# Reshaping a nanobody against a FabA/FabZ dehydratase

We start with a 122-residue nanobody that sits against its target using all three CDR loops and part of its framework. The target is the beta-hydroxyacyl-(acyl-carrier-protein) dehydratase FabA/FabZ from Desulfurivibrio. Nothing here is measured in an assay: the structures and all effects on binding are a model's predictions.

Target sequence: MLSLEEGLRQSLRSWRREQQDEEGMWLVGDYCFAPEFPGFAGHFPDLPILPAVVQLAAVRQLAELAVAGKLLTVGCRGAKFRGMVRPQELLTVSLHLVPRGEATGWQAKFKLTKDGGLVAGGKLDLRPLNPVVT

Starting nanobody: QVQLQESGGGLVQAGGSLRLSCAASGNIYSIDYMGWYRQAPGKEREFVAGIWDKGLKAYADSVKGRFTISRDNAKNTVYLQMNSLKPEDTAVYYCAVVARVSSTSLVPDNYWGQGTQVTVSS

Predicted starting complex, target first:
Amino acid sequence: MLSLEEGLRQSLRSWRREQQDEEGMWLVGDYCFAPEFPGFAGHFPDLPILPAVVQLAAVRQLAELAVAGKLLTVGCRGAKFRGMVRPQELLTVSLHLVPRGEATGWQAKFKLTKDGGLVAGGKLDLRPLNPVVT
Amino acid sequence: QVQLQESGGGLVQAGGSLRLSCAASGNIYSIDYMGWYRQAPGKEREFVAGIWDKGLKAYADSVKGRFTISRDNAKNTVYLQMNSLKPEDTAVYYCAVVARVSSTSLVPDNYWGQGTQVTVSS
């Protein structure tokens, strides 16, 4: 059985850096989740719908492609979840990744869309996960 | 694989300067991002500065105006010029890169150096 992290990576179909500005980097990733994706587990029997927390995990993992190391979500602000994501649907994750001003880490202003319609949007506060000292 | 070698750390008086270097070697197709991170005893790792392949730079607020990141793409090397050093800058400084070893890789890999100690005396 795949872990959530592995399942998210396998669900990523393409990604790109769209532009860089003075504040940070714009990223876009396209996801498509198979019916067996572990993120649907228990949510819900006979009606798989991608949970909000898994949507936020996808934003964090996409951000990890642009900076070194793993990231830990330490805050989520202004998040709105307006649409459902089912298996086999194309989900587009867009984010602007900016260094956090007064704290260690990054802010990701994100928007998730499906068929051009809003699924979710908000801001994540992310910080580096401390790696094992070797 | 990609290997990173940091250099340039040491002991310096407050107000002084140091220049860190990190050279990436090995089987490299591209390096998208190079960055500096630091970890002081008892503290979590923090971002210091990063530079992307087309020259976009980012700095933690605590180092803006004092530290300058740069890269030499021909040498696969990133530099951190650290001026006006403070005792609070004391930490192990780590180089990190986001790189691909193959043109067909969808997802790049992360590589980290072993770290170089910077100690700023008051």

Numbering runs sequentially along each chain, without an antibody scheme. At the centre, binder residues Y33, Y37, V98, N110 and W112 gather around target A68. In CDR2, W52 lies against target M25, V67 and W106, while D53 forms a salt bridge with target R17. In CDR3, L106 and P108 meet target W15.

Each variant is built on the best design so far, our working design, and judged against it.

## L56M/N110D

Binder L56, in CDR2, rests on target Q20 and G24. N110, in CDR3, touches target A68 and hydrogen-bonds to the backbone of G69. We swap them for methionine and aspartate.

The modelled interaction gets much weaker, and the nanobody has no reliable placement. Aspartate lacks asparagine's side-chain hydrogen-bond donor, which may matter, but either swap could be responsible.

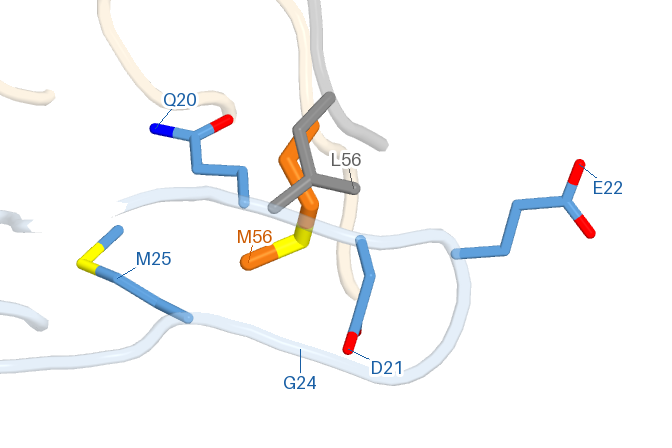
L56M beside target Q20, G24 and M25, with the old side chain gray, the new one orange and target residues blue. Dashes in these pictures mark polar contacts in a single prediction; the text goes by what most predictions agree on, which may be fewer bonds.

## L56Y/A58V/P108S

Now L56, against target Q20 and G24, becomes tyrosine. A58, against target P99, becomes valine, and P108, against target W15, becomes serine.

The modelled interface deteriorates sharply, leaving no trustworthy contacts to inspect. Extra bulk may crowd CDR2, or losing proline may loosen CDR3.

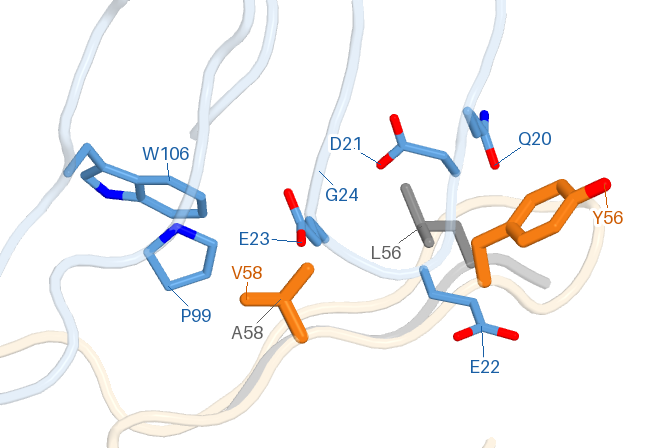
L56Y/A58V laid onto the earlier design's pose, near target Q20, G24 and P99.

## V97I/L106K

Both swaps fall in CDR3. V97 has no consistent contact with the target, while L106 leans on target R13 and W15 and makes a backbone hydrogen bond to W15.

The modelled interaction gets stronger, so this becomes our working design. I97 still has no regular partner, and K106 keeps only the backbone bond. Lysine may suit an exposed position, or isoleucine may brace the loop; we cannot separate the two.

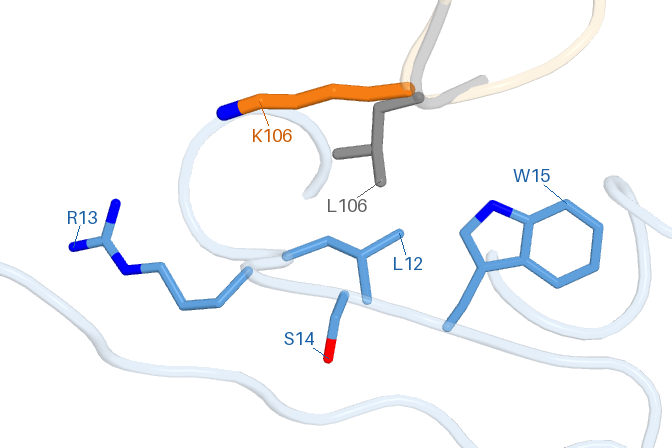
L106K beside target residues L12 through W15.

## K54L

In CDR2, K54 only grazes target Q20. Suppose we make it leucine.

We get a weaker modelled interaction and keep lysine. L54 does settle against Q20, but in this setting a hydrophobic contact with a polar residue may not repay the loss of a well-solvated charge.

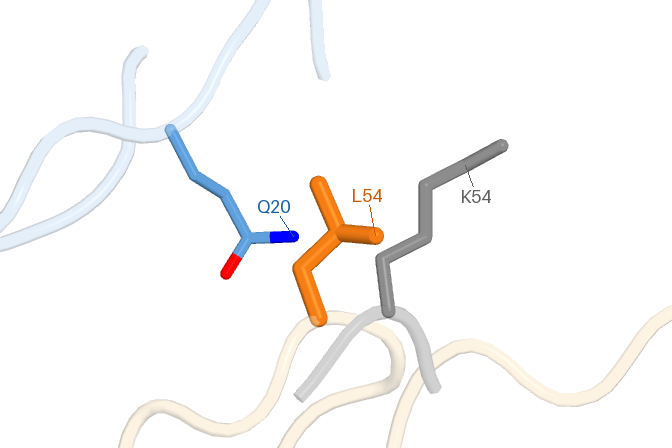
K54L next to target Q20.

## G55E/L56Q/P108M

Binder G55 brushes target Q20. In the working design, L56 touches target Q20 and G24 and has a backbone hydrogen bond to Q20, while P108 sits on target W15. They become glutamate, glutamine and methionine.

The modelled interface deteriorates greatly, and the binding arrangement becomes uncertain. The new acid may be repelled by target D21 and E22, and replacing glycine and proline could reshape both loops.

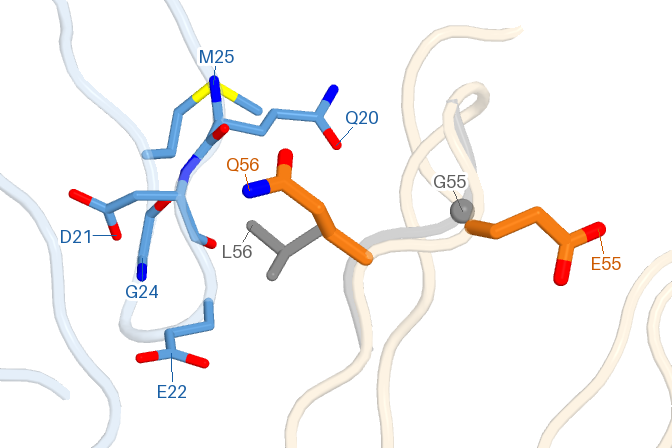
G55E/L56Q laid onto the earlier design's pose, near target Q20, D21 and E22.

## Y33H/D53T

Y33, in CDR1, covers target V67 and A68. D53 pairs with target R17 and now hydrogen-bonds to Q20. We put in histidine and threonine.

The result is a far weaker modelled interaction, with no dependable pose. Plausible causes are a smaller, more polar ring on a hydrophobic patch and the loss of the acid facing R17.

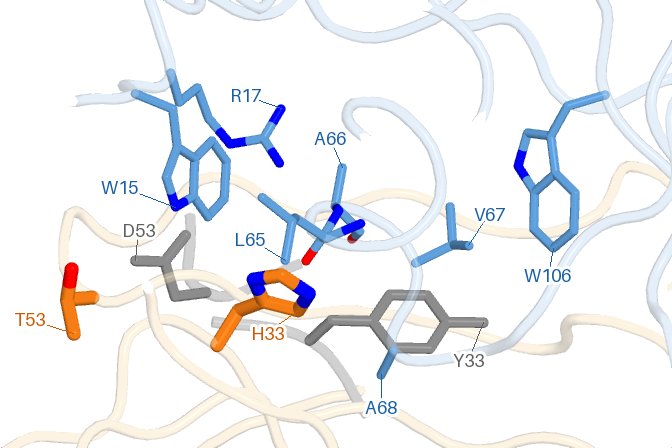
Y33H/D53T with target R17, V67 and A68.

## D32L

CDR1's D32 lies against target R17 and, in the working design, forms a salt bridge with it. What does leucine do here?

It makes the modelled interaction weaker. L32 still touches R17 but cannot pair with its charge, which probably explains the cost. D32 stays.

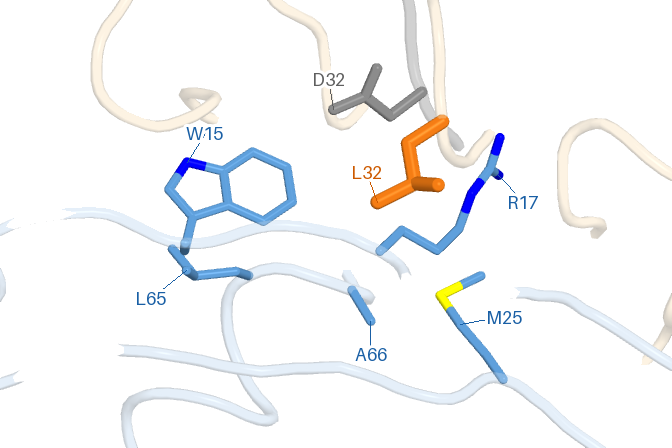
D32L among target W15, R17 and M25.

## N110Q

This swap lengthens binder N110 by one carbon where it contacts target A68 and bonds to the G69 backbone.

The modelled interface deteriorates. Q110 makes the same contacts, so they do not explain the result, and we leave the swap behind.

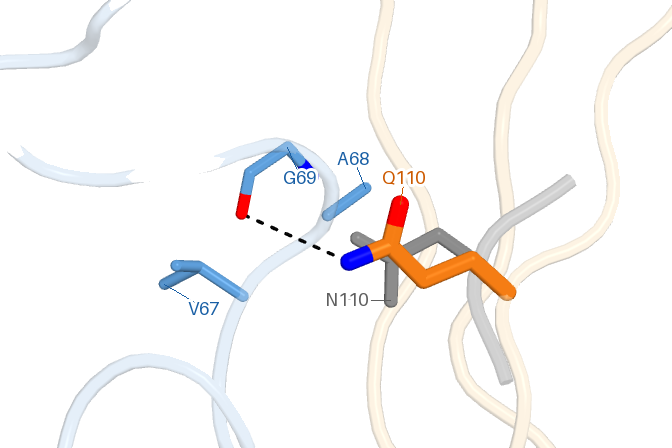
N110Q alongside target V67, A68 and G69.

## D32V/Y33F/N110D

Here valine replaces D32, a partner of target R17. Y33, over target V67 and A68, loses its hydroxyl, and N110, at target A68 and G69, becomes an acid.

Together they make the modelled interaction much weaker, and no convincing pose emerges. Removing the charge at 32 has already hurt alone, and both variants containing N110D fare badly. We cannot judge Y33F from this.

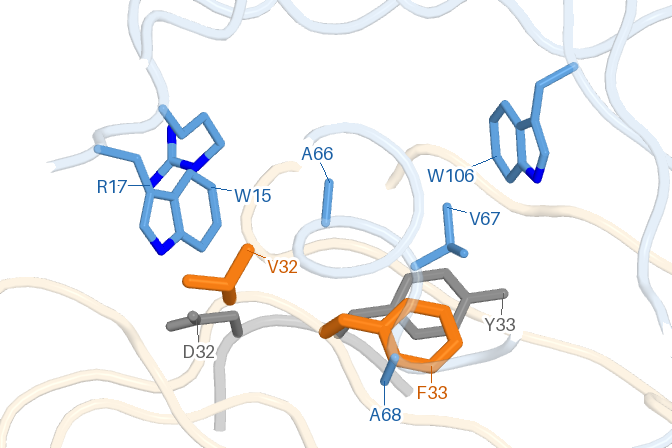
D32V/Y33F near target R17, V67 and A68.

## K106Y

Binder K106 holds target W15 through a backbone hydrogen bond. Let's try tyrosine.

The modelled interaction gets weaker, so lysine remains. Yet Y106 keeps that bond, adds another to the W15 backbone and lies against target S14 and W15, while binder W112 gains target P131. These added contacts do not account for the decline; perhaps this position favors a flexible, water-friendly side chain.

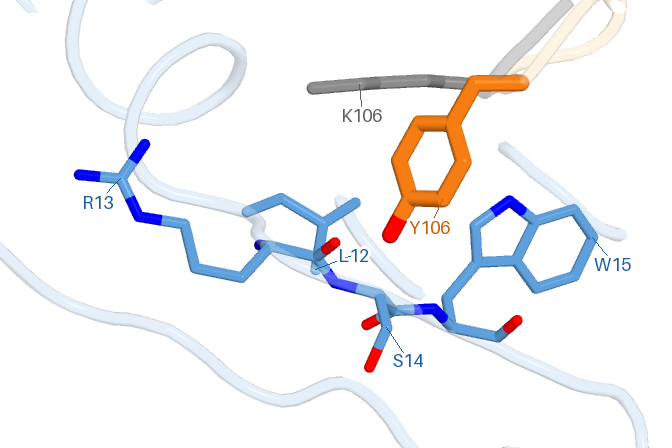
K106Y beside target S14 and W15.

## D53Q

We exchange binder D53, with its salt bridge to target R17 and hydrogen bond to Q20, for neutral glutamine.

With this swap the modelled interface deteriorates. Q53 manages only a hydrogen bond to R17, and binder N110 loses its bond to target G69. The likely lesson is that a neutral bond does not replace this charge pair.

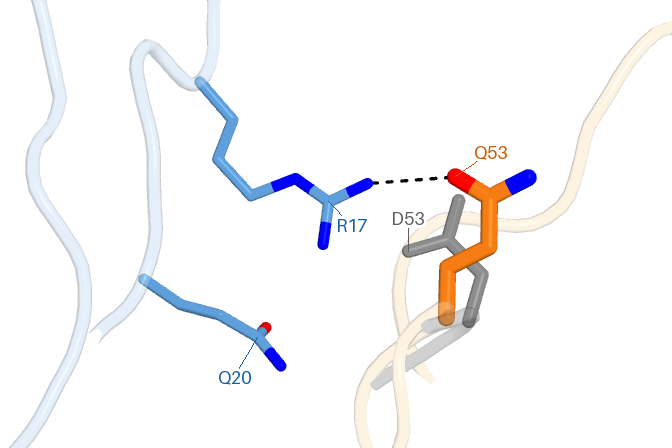
D53Q with target R17 and Q20.

## V98K

V98, in CDR3, sits against target V67 and A68. We replace this short hydrophobic residue with lysine.

The modelled interface improves, and V98K joins the working design. K98 lies along target L65 and hydrogen-bonds to the backbones of E64 and V67. A target helix ends here, and the free carbonyl oxygens at such an end probably suit lysine's positive tip.

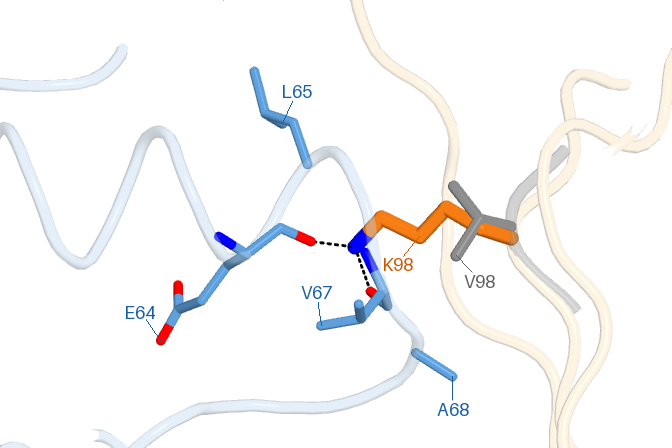
V98K among target E64, L65, V67 and A68.

## Y33F/K54L/N110T

Y33, on target V67 and A68, becomes phenylalanine. K54, just reaching target Q20, becomes leucine. N110, touching target A68 and G69 and bonded to the G69 backbone, becomes threonine.

The modelled interaction gets much stronger, and we carry all three forward. F33 and T110 preserve their predecessors' contacts, while L54 now rests on target R17 and M25. In the framework, Y37 gains a hydrogen bond to the backbone of target A68, and F47 a backbone-to-backbone bond with target T104. Binder L56 shifts from target Q20 to Q19, and W112 leaves target A68.

Remember that K54L alone was unfavorable. A subtle repositioning may now give leucine a better surface, but the background has also gained K98, and no single swap can take the credit.

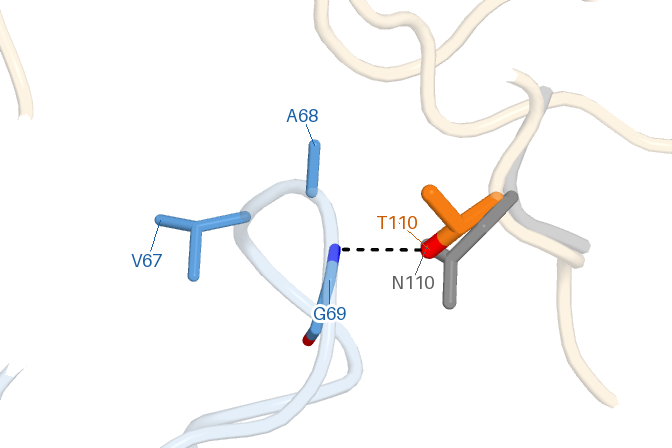
N110T beside target V67, A68 and G69.

## D32Y/L56K/T110I

D32 now simply rests on target R17. L56 spans target Q19, E22, G24 and M25, with a backbone bond to Q19. T110 touches target A68 and G69, bonding to the latter's backbone. We introduce tyrosine, lysine and isoleucine, respectively.

The modelled interface deteriorates severely, and the nanobody's position is unresolved. Isoleucine cannot make threonine's side-chain hydrogen bond, though bulk at 32 or charge at 56 could also contribute.

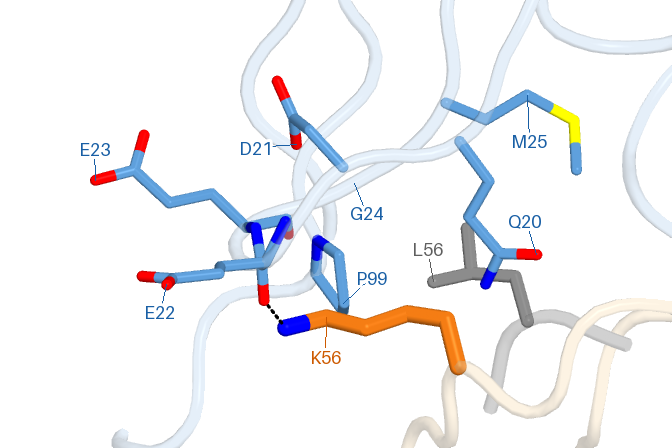
L56K near target E22, G24 and M25.

## W52Y/D53V/T110E

Binder W52 contacts target M25 and W106 and hydrogen-bonds to the A66 backbone. D53 pairs with target R17, and T110 meets target A68 and G69. They become tyrosine, valine and glutamate.

A much weaker modelled interaction follows, without a credible pose, so the working design stands. The variant probably disturbs several polar anchors at once.

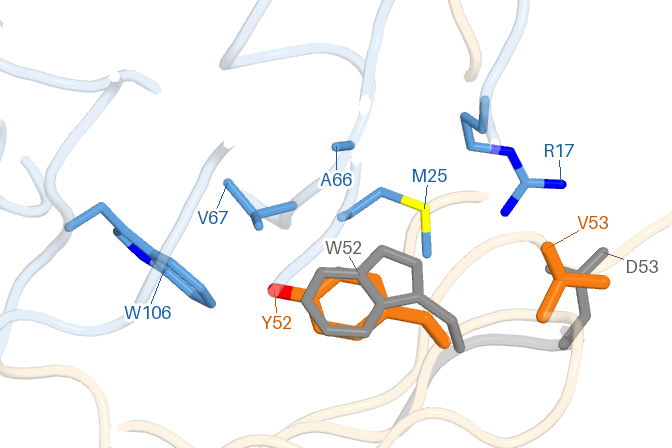
W52Y/D53V laid onto the earlier design's pose, near target R17, M25, A66 and W106.

## Y33F/K54L/V97I/V98K/L106K/N110T together

The best design overall carries these six swaps. Its modelled interaction is much stronger than the starting design's, and its interface is predicted with confidence.

Final sequence: QVQLQESGGGLVQAGGSLRLSCAASGNIYSIDFMGWYRQAPGKEREFVAGIWDLGLKAYADSVKGRFTISRDNAKNTVYLQMNSLKPEDTAVYYCAIKARVSSTSKVPDTYWGQGTQVTVSS

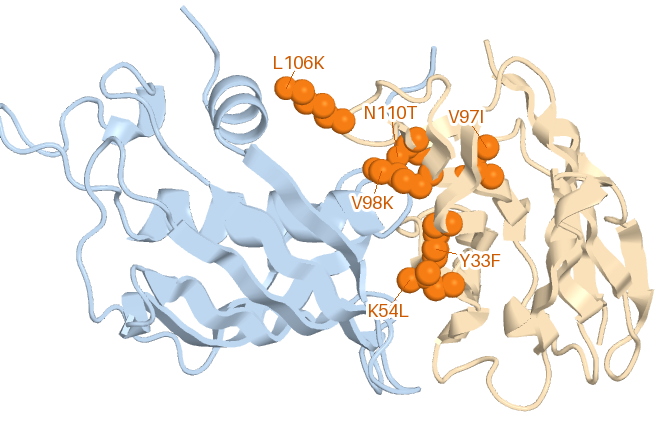
The whole final complex, with the target pale blue, the binder pale orange and side chains that differ from the start as orange spheres.

So what does this target want? Along its E64 to G69 stretch, the predictions favor a binder that bonds to backbone while covering hydrophobic side chains: lysine at 98, a compact neutral polar residue such as threonine at 110, phenylalanine at 33 and tryptophan at 52. Only the lysine's benefit is isolated by a single swap. Facing target R17, they favor aspartates at binder positions 32 and 53.

Around that core, the favored design has leucine at 56, lysine at 106 and proline at 108, with framework Y37 and E44 through F47 extending the interface. Leucine at 54 appears useful only in context, where it reaches target R17 and M25.

The predictions argue against neutralizing either aspartate, and against glutamine at 110 or tyrosine at 106. Acids at 110 and replacements at 56 or 108 also warrant caution, although they appear only in combined swaps.